# Side-chain swaps in a nanobody against Acinetobacter ThiS

The starting design is a 126-residue nanobody (VHH) modelled against ThiS, a thiamine biosynthesis protein from Acinetobacter.

Target sequence: MSEINIQIEAYGGVTRFLPAETIHLKVENPIQVEQVLNQLIKKHPQAEQAVSLCACAIGENIISRQNTIDLDCTLVLLSPVAGG

Starting design: QVQLVESGGGLVQAGGSLRLSCAASGLTGTLEVMAWFRRAPGKEREFVAAIVVSSGRRYYADSVKGRFTISRDHAKNTVSLQMNSLRPEDTAVYYCAAEVVERSSSTGELEWIAYWGQGTRVTVSA

Predicted structure:
């Protein structure tokens, strides 16, 4: 088995490097957020630096890239209003 | 020029509430994300809450979820942070931040620019 579908939503400057339409990734279950982002970058290499700077969220929660996903969900990328 | 001005900080007892406001002025582009960050003494700046302007979607750090609410007033390009059930650990300088999409006058291309306020101090006494 099994694969899960992860929808990617992106906001902020990272959107410059991603397609306008909703991105869907079929990934192994379970998977770490970091590995989902690696697959996203493989499909869209120009987004690598922008994605590396994003905060990640599921639902209303900011989550760590080490978090494990084990069901279909939307992974949200927020380009950081990253200040030094 | 874009300016973000925070207000509403102060001294409050644990268990109390404060409401922070952040007004954005001088926008030359489209406001996409507004957020709050905080920096406690001796610590790195940490994310608190964000709101995506187009969707109204809100995001919170785990440490504040259920106690803090971010909201936006469209009429004044103002974001607020309602802080309830405050704890001494919430003591910090709170910074408003915004990501704005602007068209470059030199290239004509869209750019995402981050702006930061100067901060407002919140002290929560035991």
């Amino acid at each position: 088995m099994s694969e899960i579908n992860i929808q990617i939503e992106a906001y902020g400057g990272v959107t410059r490097f991603l397609p306008a339409e909703t991105i869907h990734l079929k990934v192994e279950n379970p998977i770490q957020v970091e590995q989902v982002l690696n697959q996203l970058i493989k499909k869209h290499p120009q987004a690598e630096q922008a994605v590396s700077l994003c905060a990640c969220a599921i639902g209303e929660n900011i989550i760590s890239r080490q978090n494990t996903i084990d069901l279909d969900c939307t992974l949200v990328l927020l380009s950081p209003v990253a200040g030094g | 020029q874009v300016q973000l001005v925070e207000s509403g900080g102060g001294l409050v007892q644990a268990g109390g509430s404060l409401r922070l406001s952040c007004a954005a002025s001088g926008l030359t582009g489209t406001l996409e994300v507004m957020a709050w960050f905080r920096r406690a003494p001796g610590k790195e700046r940490e994310f608190v809450a964000a709101i995506v302007v187009s969707s109204g979607r809100r995001y919170y750090a785990d440490s504040v979820k259920g106690r803090f609410t971010i909201s936006r007033d469209h009429a004044k390009n103002t974001v607020s942070l309602q802080m309830n059930s405050l704890r001494p650990e919430d003591t910090a300088v709170y910074y408003c931040a915004a990501e704005v999409v602007e068209r470059s006058s030199s290239t004509g291309e869209l750019e995402w620019i981050a702006y930061w306020g100067q901060g407002t101090r919140v002290t929560v006494s035991a």

Every structure and outcome here is a prediction, and none comes from an experiment. Numbering is sequential along each chain, with no antibody scheme, and residues are the binder's unless marked as the target's.

In CDR2, Y59 lies across target A57, E60, V76 and L78, V52 meets target Y11, and R57 forms a salt bridge with target E9. From the framework, Y60 pairs backbone to backbone with target E60 and I62, flanked by F47 and K65. E32 in CDR1, with E99 and W112 in CDR3, hydrogen-bonds to the target backbone at G12 and G13. E109 pairs with target R16, while A114 and W116 cover target V81.

Each candidate is built on and compared with the current lead, initially this design.

## L110W/A114Y

For L110W/A114Y, the model expects binding to fall. In the lead, L110 grazes target R16 and A114 rests against target V81. Both swaps add aromatic bulk to CDR3, but the candidate cannot be placed reliably, so the cause stays open.

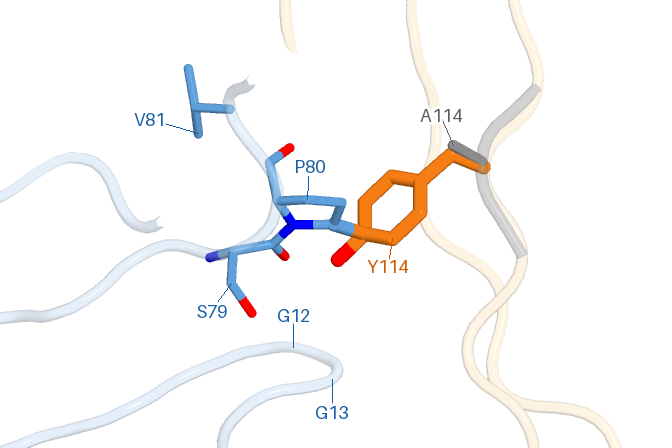
A114Y near target P80 and V81, with the old side chain gray, the new one orange and target residues blue. The close-ups each come from a single predicted structure, whose polar contacts are dashed; the text counts only contacts that most of the models share.

## V52K/Y59R

The V52K/Y59R variant is predicted to lose much of its affinity. V52 normally touches target Y11, and Y59 covers the largely nonpolar patch around target V76 and L78. No dependable pose emerges, though burying positive charges on these surfaces is plausibly costly.

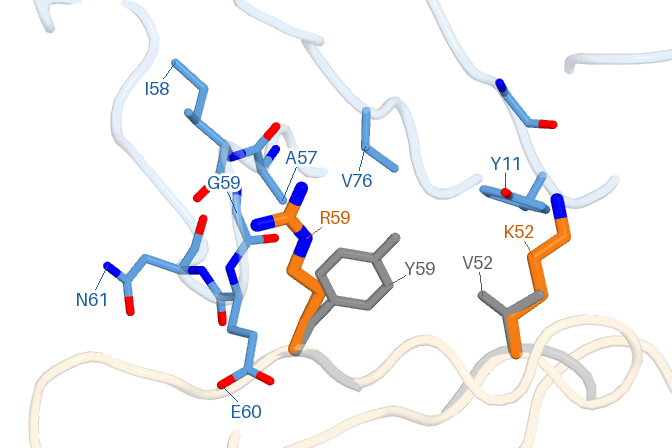
V52K and Y59R laid onto the earlier design's pose, near target Y11, A57, E60 and V76.

## E32Q/V52Y

E32Q/V52Y binding outlook: likely strongly negative. The lead uses E32 to bond to the backbone of target G12, and V52 to contact target Y11. Glutamine drops the charge and tyrosine may crowd the target's ring, but the new arrangement is uncertain.

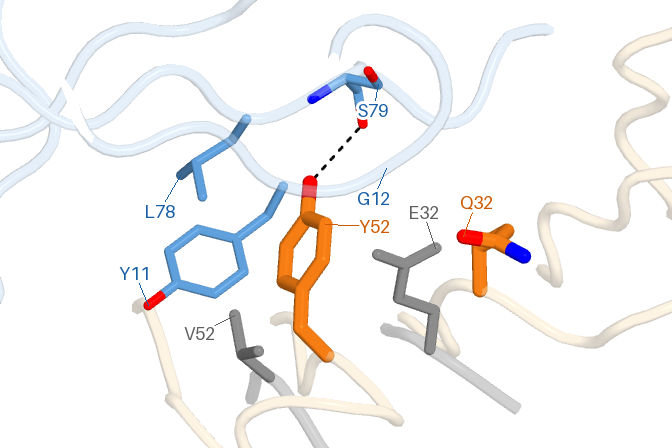
E32Q and V52Y beside target Y11, G12, L78 and S79.

## E109Y/L110Y

With E109Y/L110Y in place, the modelled binder appears to underperform the current lead. Tyrosine cannot reproduce the salt bridge from E109 to target R16, which L110 only brushes. That may explain the loss, although there is no trustworthy pose to check.

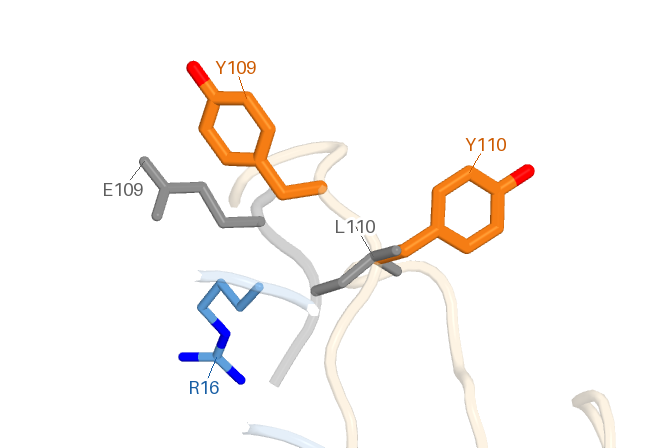
E109Y and L110Y beside target R16.

## V52S/E99D/W112N

As far as predicted binding goes, V52S/E99D/W112N is highly detrimental. Three contact residues shrink together: V52 on target Y11, E99 at target G12 and G13, and W112 over both glycines and target R16. The model finds no settled placement. Lost reach and packing are likely causes, with no single swap isolated.

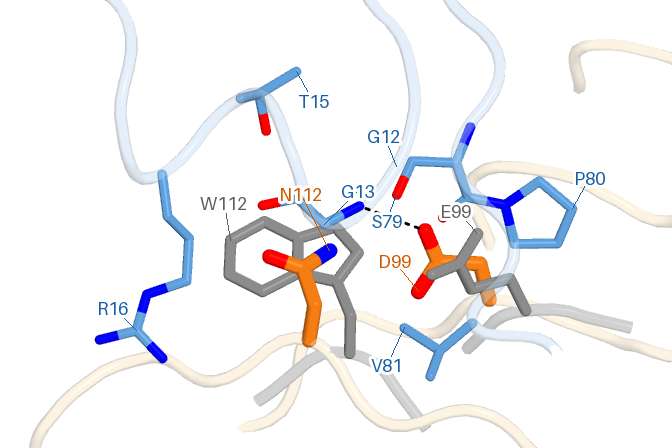
E99D and W112N near target G12, G13, T15 and R16.

## R57Y

The complex bearing R57Y is predicted to be looser than with the current lead. Its geometry is unclear, but a neutral ring cannot keep the salt bridge to target E9. This lone swap suggests that positive charge is useful here.

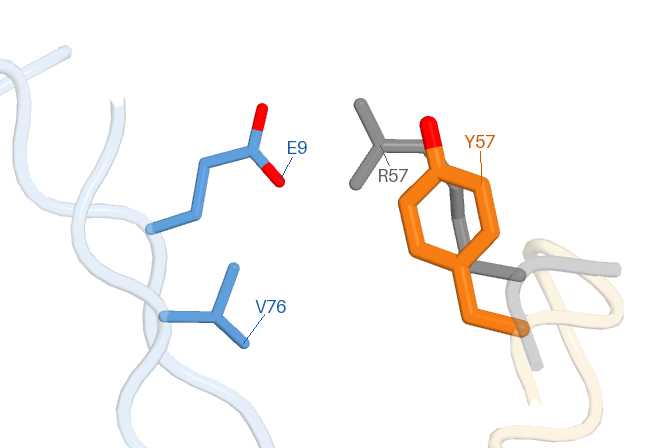
R57Y beside target E9 and V76.

## S55R/R57K

For S55R/R57K, the model expects binding to rise. K57 preserves the salt bridge to target E9, and R55, like the serine before it, only skims target Y11. Elsewhere, Y59 picks up contact with target I62. CDR2 may be seated better, though neither swap can be credited alone. This candidate becomes the lead.

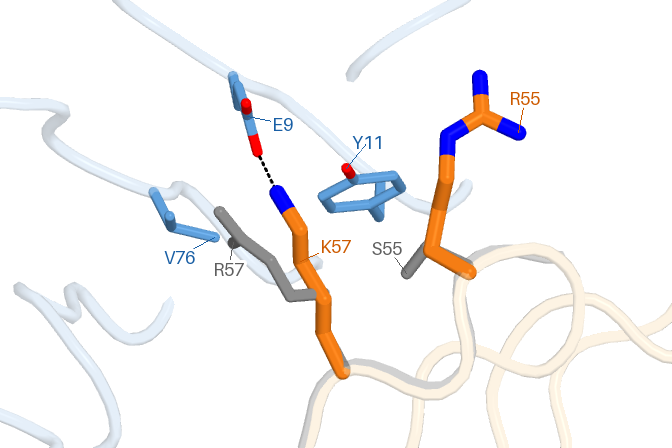
S55R and R57K near target E9, Y11 and V76.

## K57H/A98M/E99H

The K57H/A98M/E99H variant is expected to lose affinity sharply. Mostly neutral histidines replace both the charged partner of target E9 and the glutamate bonded to target G13, while methionine enlarges a residue that hardly reaches target V81. Without a reliable pose, disruption of those polar links remains an inference.

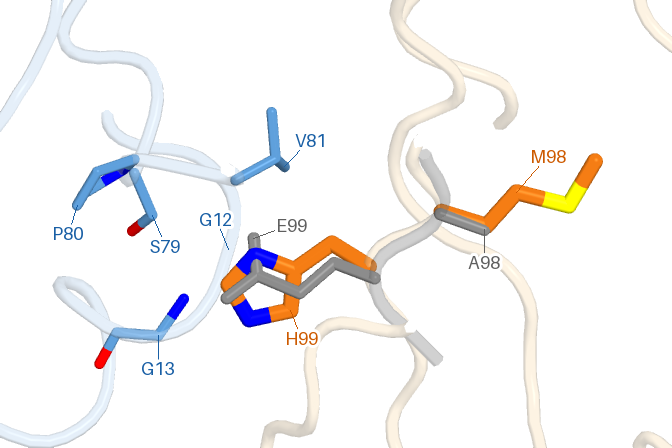
A98M and E99H near target G12, G13 and V81.

## A114W

A114W binding outlook: likely neutral. Tryptophan rests on target V81 just as alanine does. R55 gains packing against target Y11, while E32 loses its hydrogen bond to target G12. The site seems to accept bulk without rewarding it, and the lead keeps A114.

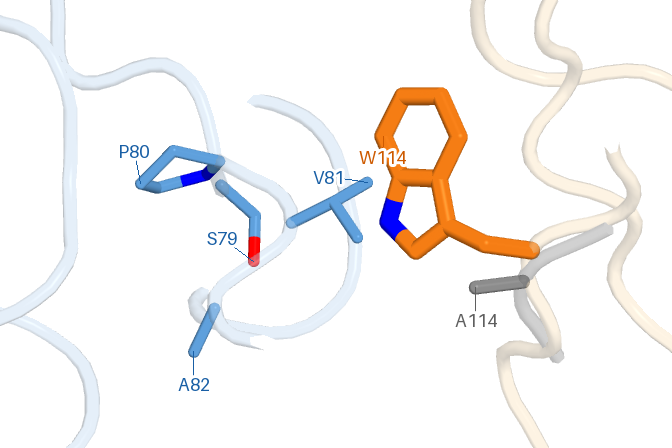
A114W beside target S79, P80, V81 and A82.

## Y59F/E99Y/Y115L

With Y59F/E99Y/Y115L in place, the binder appears in the model to fall far short of the current lead. Y59 loses only its hydroxyl, and Y115 has little contact with target V81 to give up. Replacing E99 with a large ring against target G12 and G13 looks the harshest change, but no clear pose confirms this.

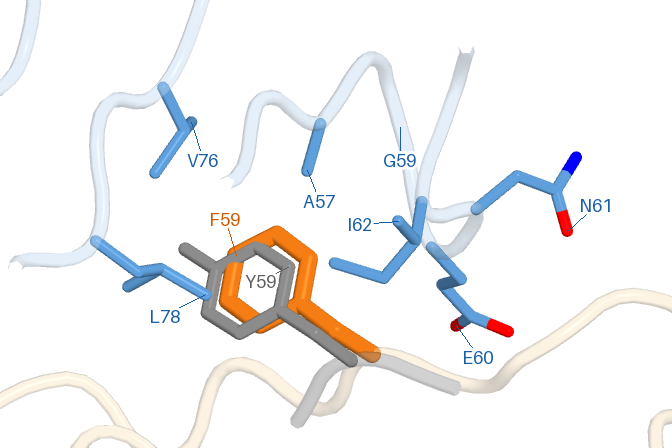
Y59F among target A57, E60, I62, V76 and L78.

## E99L

For computed binding, E99L is severely detrimental. E99 lies against target G12 and accepts a hydrogen bond from the backbone of target G13. Leucine is similar in size but has no acceptor, and the complex becomes poorly defined. Nonpolar bulk seems no substitute for the carboxylate.

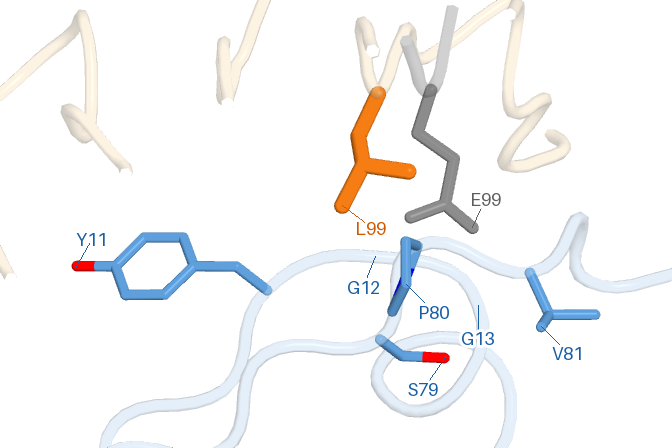
E99L near target Y11, G12, G13 and P80.

## E99A

The modelled complex bearing E99A is likely far looser than with the current lead. Alanine also gives up the bond to target G13 and yields no convincing placement. Since so small a residue is unlikely to clash, the missing glutamate interaction is the simpler explanation.

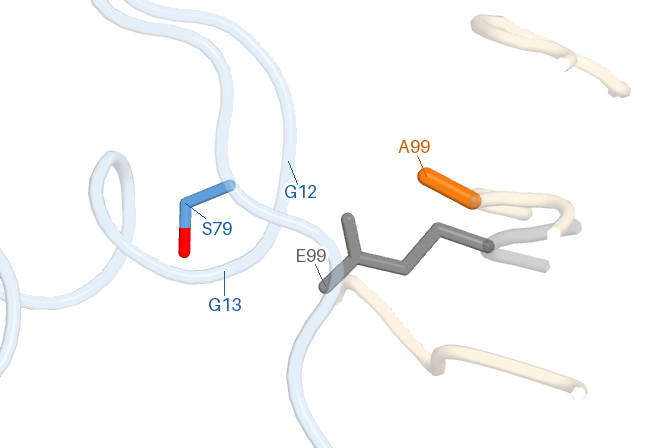
E99A near target G12, G13 and S79.

## R55M/Y59I

For R55M/Y59I, the model expects binding to fall. M55 sits more fully on target Y11 than arginine does. I59 retains target A57 and I62 but lets go of target E60, V76 and L78. V33 and K57 now reach target L78 and V76 respectively, apparently without making up for the tyrosine's broad coverage.

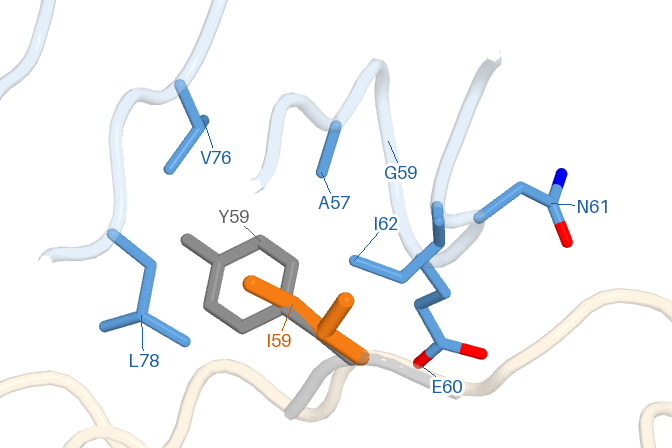
Y59I among target A57, E60, I62, V76 and L78.

## E32L/E99D

The E32L/E99D variant is predicted to lose a great deal of affinity. Leucine cannot make the side-chain bond from E32 to target G12, and aspartate keeps the charge of E99 but may not reach target G13. The pose is unresolved, and either swap could be responsible.

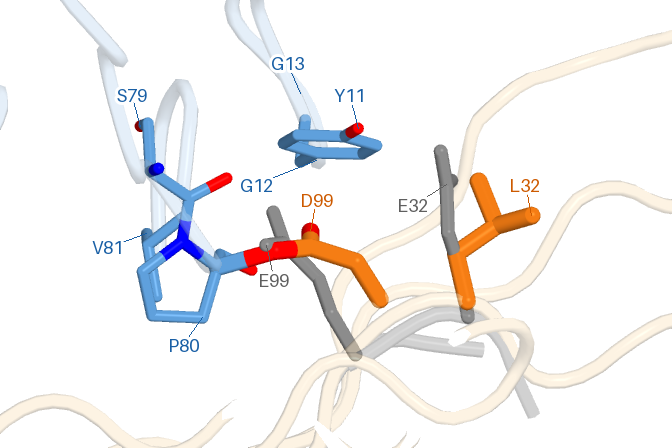
E32L and E99D near target Y11, G12 and G13.

## V33I/R58K/W112Y

V33I/R58K/W112Y binding outlook: likely positive. The extra carbon of I33 turns a glancing contact with target Y11 into steady packing. Y112 covers target G12, G13 and R16 as tryptophan does, and adds a hydrogen bond to target T15. Position 58 stays marginal to target E60, and E32 loses its bond to target G12. The new contacts plausibly outweigh that loss, and all three swaps pass into the lead.

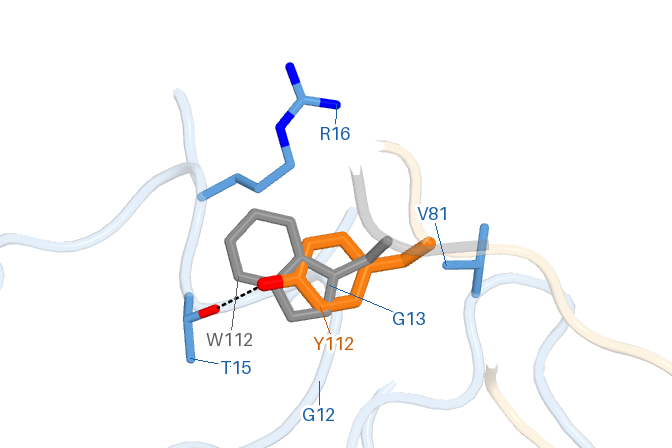
W112Y beside target G12, G13, T15 and R16.

## K57R/E99V/R103P

With K57R/E99V/R103P in place, the binder is predicted to trail the current lead by a wide margin. V99 touches target P80 instead of target G12 and G13. R57 fails to hold target E9, and position 103 has no stable contact before or after. Arginine does form that salt bridge in the starting design, so suspicion falls mainly on E99V, though proline could also reshape CDR3.

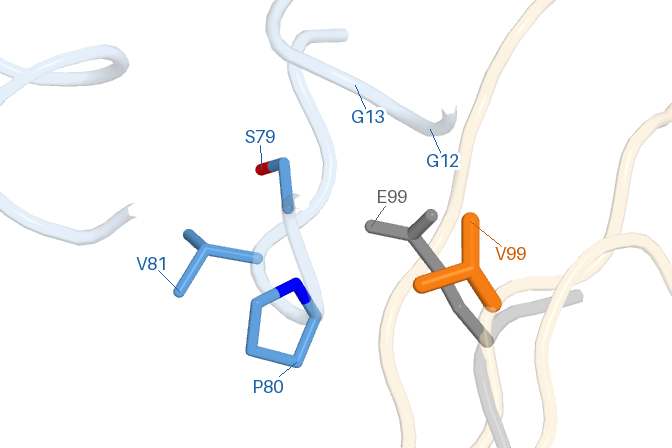
E99V near target G12, G13 and P80.

## E99G

In terms of expected binding, E99G is strongly detrimental. Glycine loses the contacts with target G12 and G13, and Y112 shifts from target R16 to target S79. The glutamate may therefore help position the rest of CDR3 as well as make its own bond.

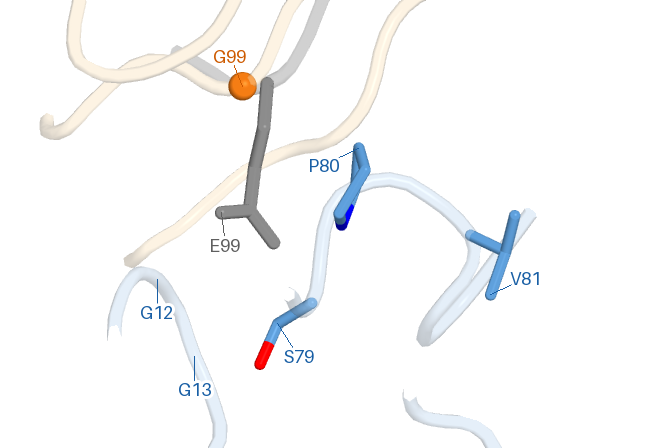
E99G near target G12, G13 and S79.

## A50I

The complex bearing A50I is predicted to be tighter than with the current lead. Alanine at this CDR2 position makes no lasting contact, whereas isoleucine reaches target I62 and L78. I33 also gains target L78, and F47 gains target A55. The branched side chain probably fills a gap over this nonpolar patch, and the swap is kept.

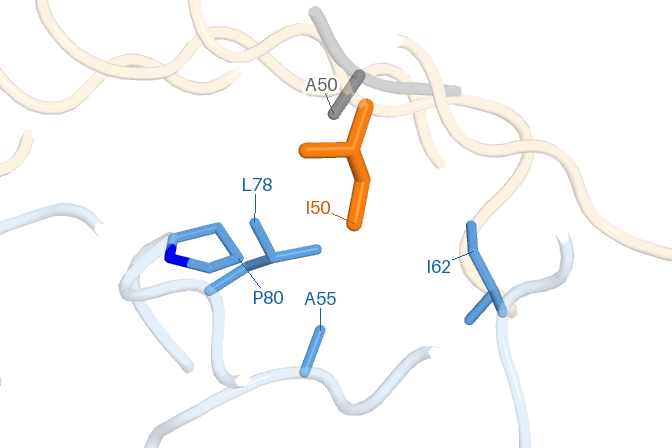
A50I among target A55, I62, L78 and P80.

## V33I/A50I/S55R/R57K/R58K/W112Y

The best design of the series carries these six swaps. It ranks far above the start in predicted binding, and its interface is modelled with confidence.

Final design: QVQLVESGGGLVQAGGSLRLSCAASGLTGTLEIMAWFRRAPGKEREFVAIIVVSRGKKYYADSVKGRFTISRDHAKNTVSLQMNSLRPEDTAVYYCAAEVVERSSSTGELEYIAYWGQGTRVTVSA

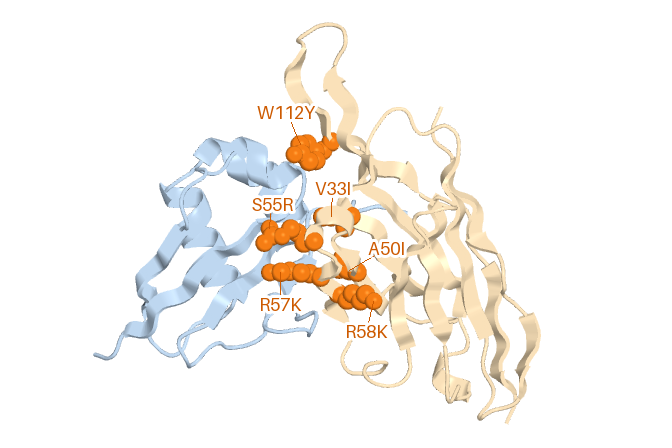
The whole final complex, with the target pale blue, the binder pale orange and side chains that differ from the start as orange spheres.

## What ThiS wants from a binder

The predictions favor glutamate at position 99, bonded to the backbone of target G13. Every candidate that replaces it fares far worse, including the lone swaps to leucine, alanine and glycine. They also favor a positive side chain at 57, opposite target E9.

Over target Y11, I62, V76 and L78, the preference is for close packing: a broad aromatic such as Y59, with branched nonpolar residues at 33, 50 and 52. Of these positions, only 50 is tested alone. An aromatic at 112 covers target G12, G13 and R16, while framework F47, Y60, K65 and W116 complete the interface.

The predictions argue against replacing E99, removing the charge at 57, or putting charges at 52 and 59 together. Added bulk seems to pay where it fills a nonpolar gap, as at 50, but brings no predicted gain in the candidates that enlarge 110 or 114.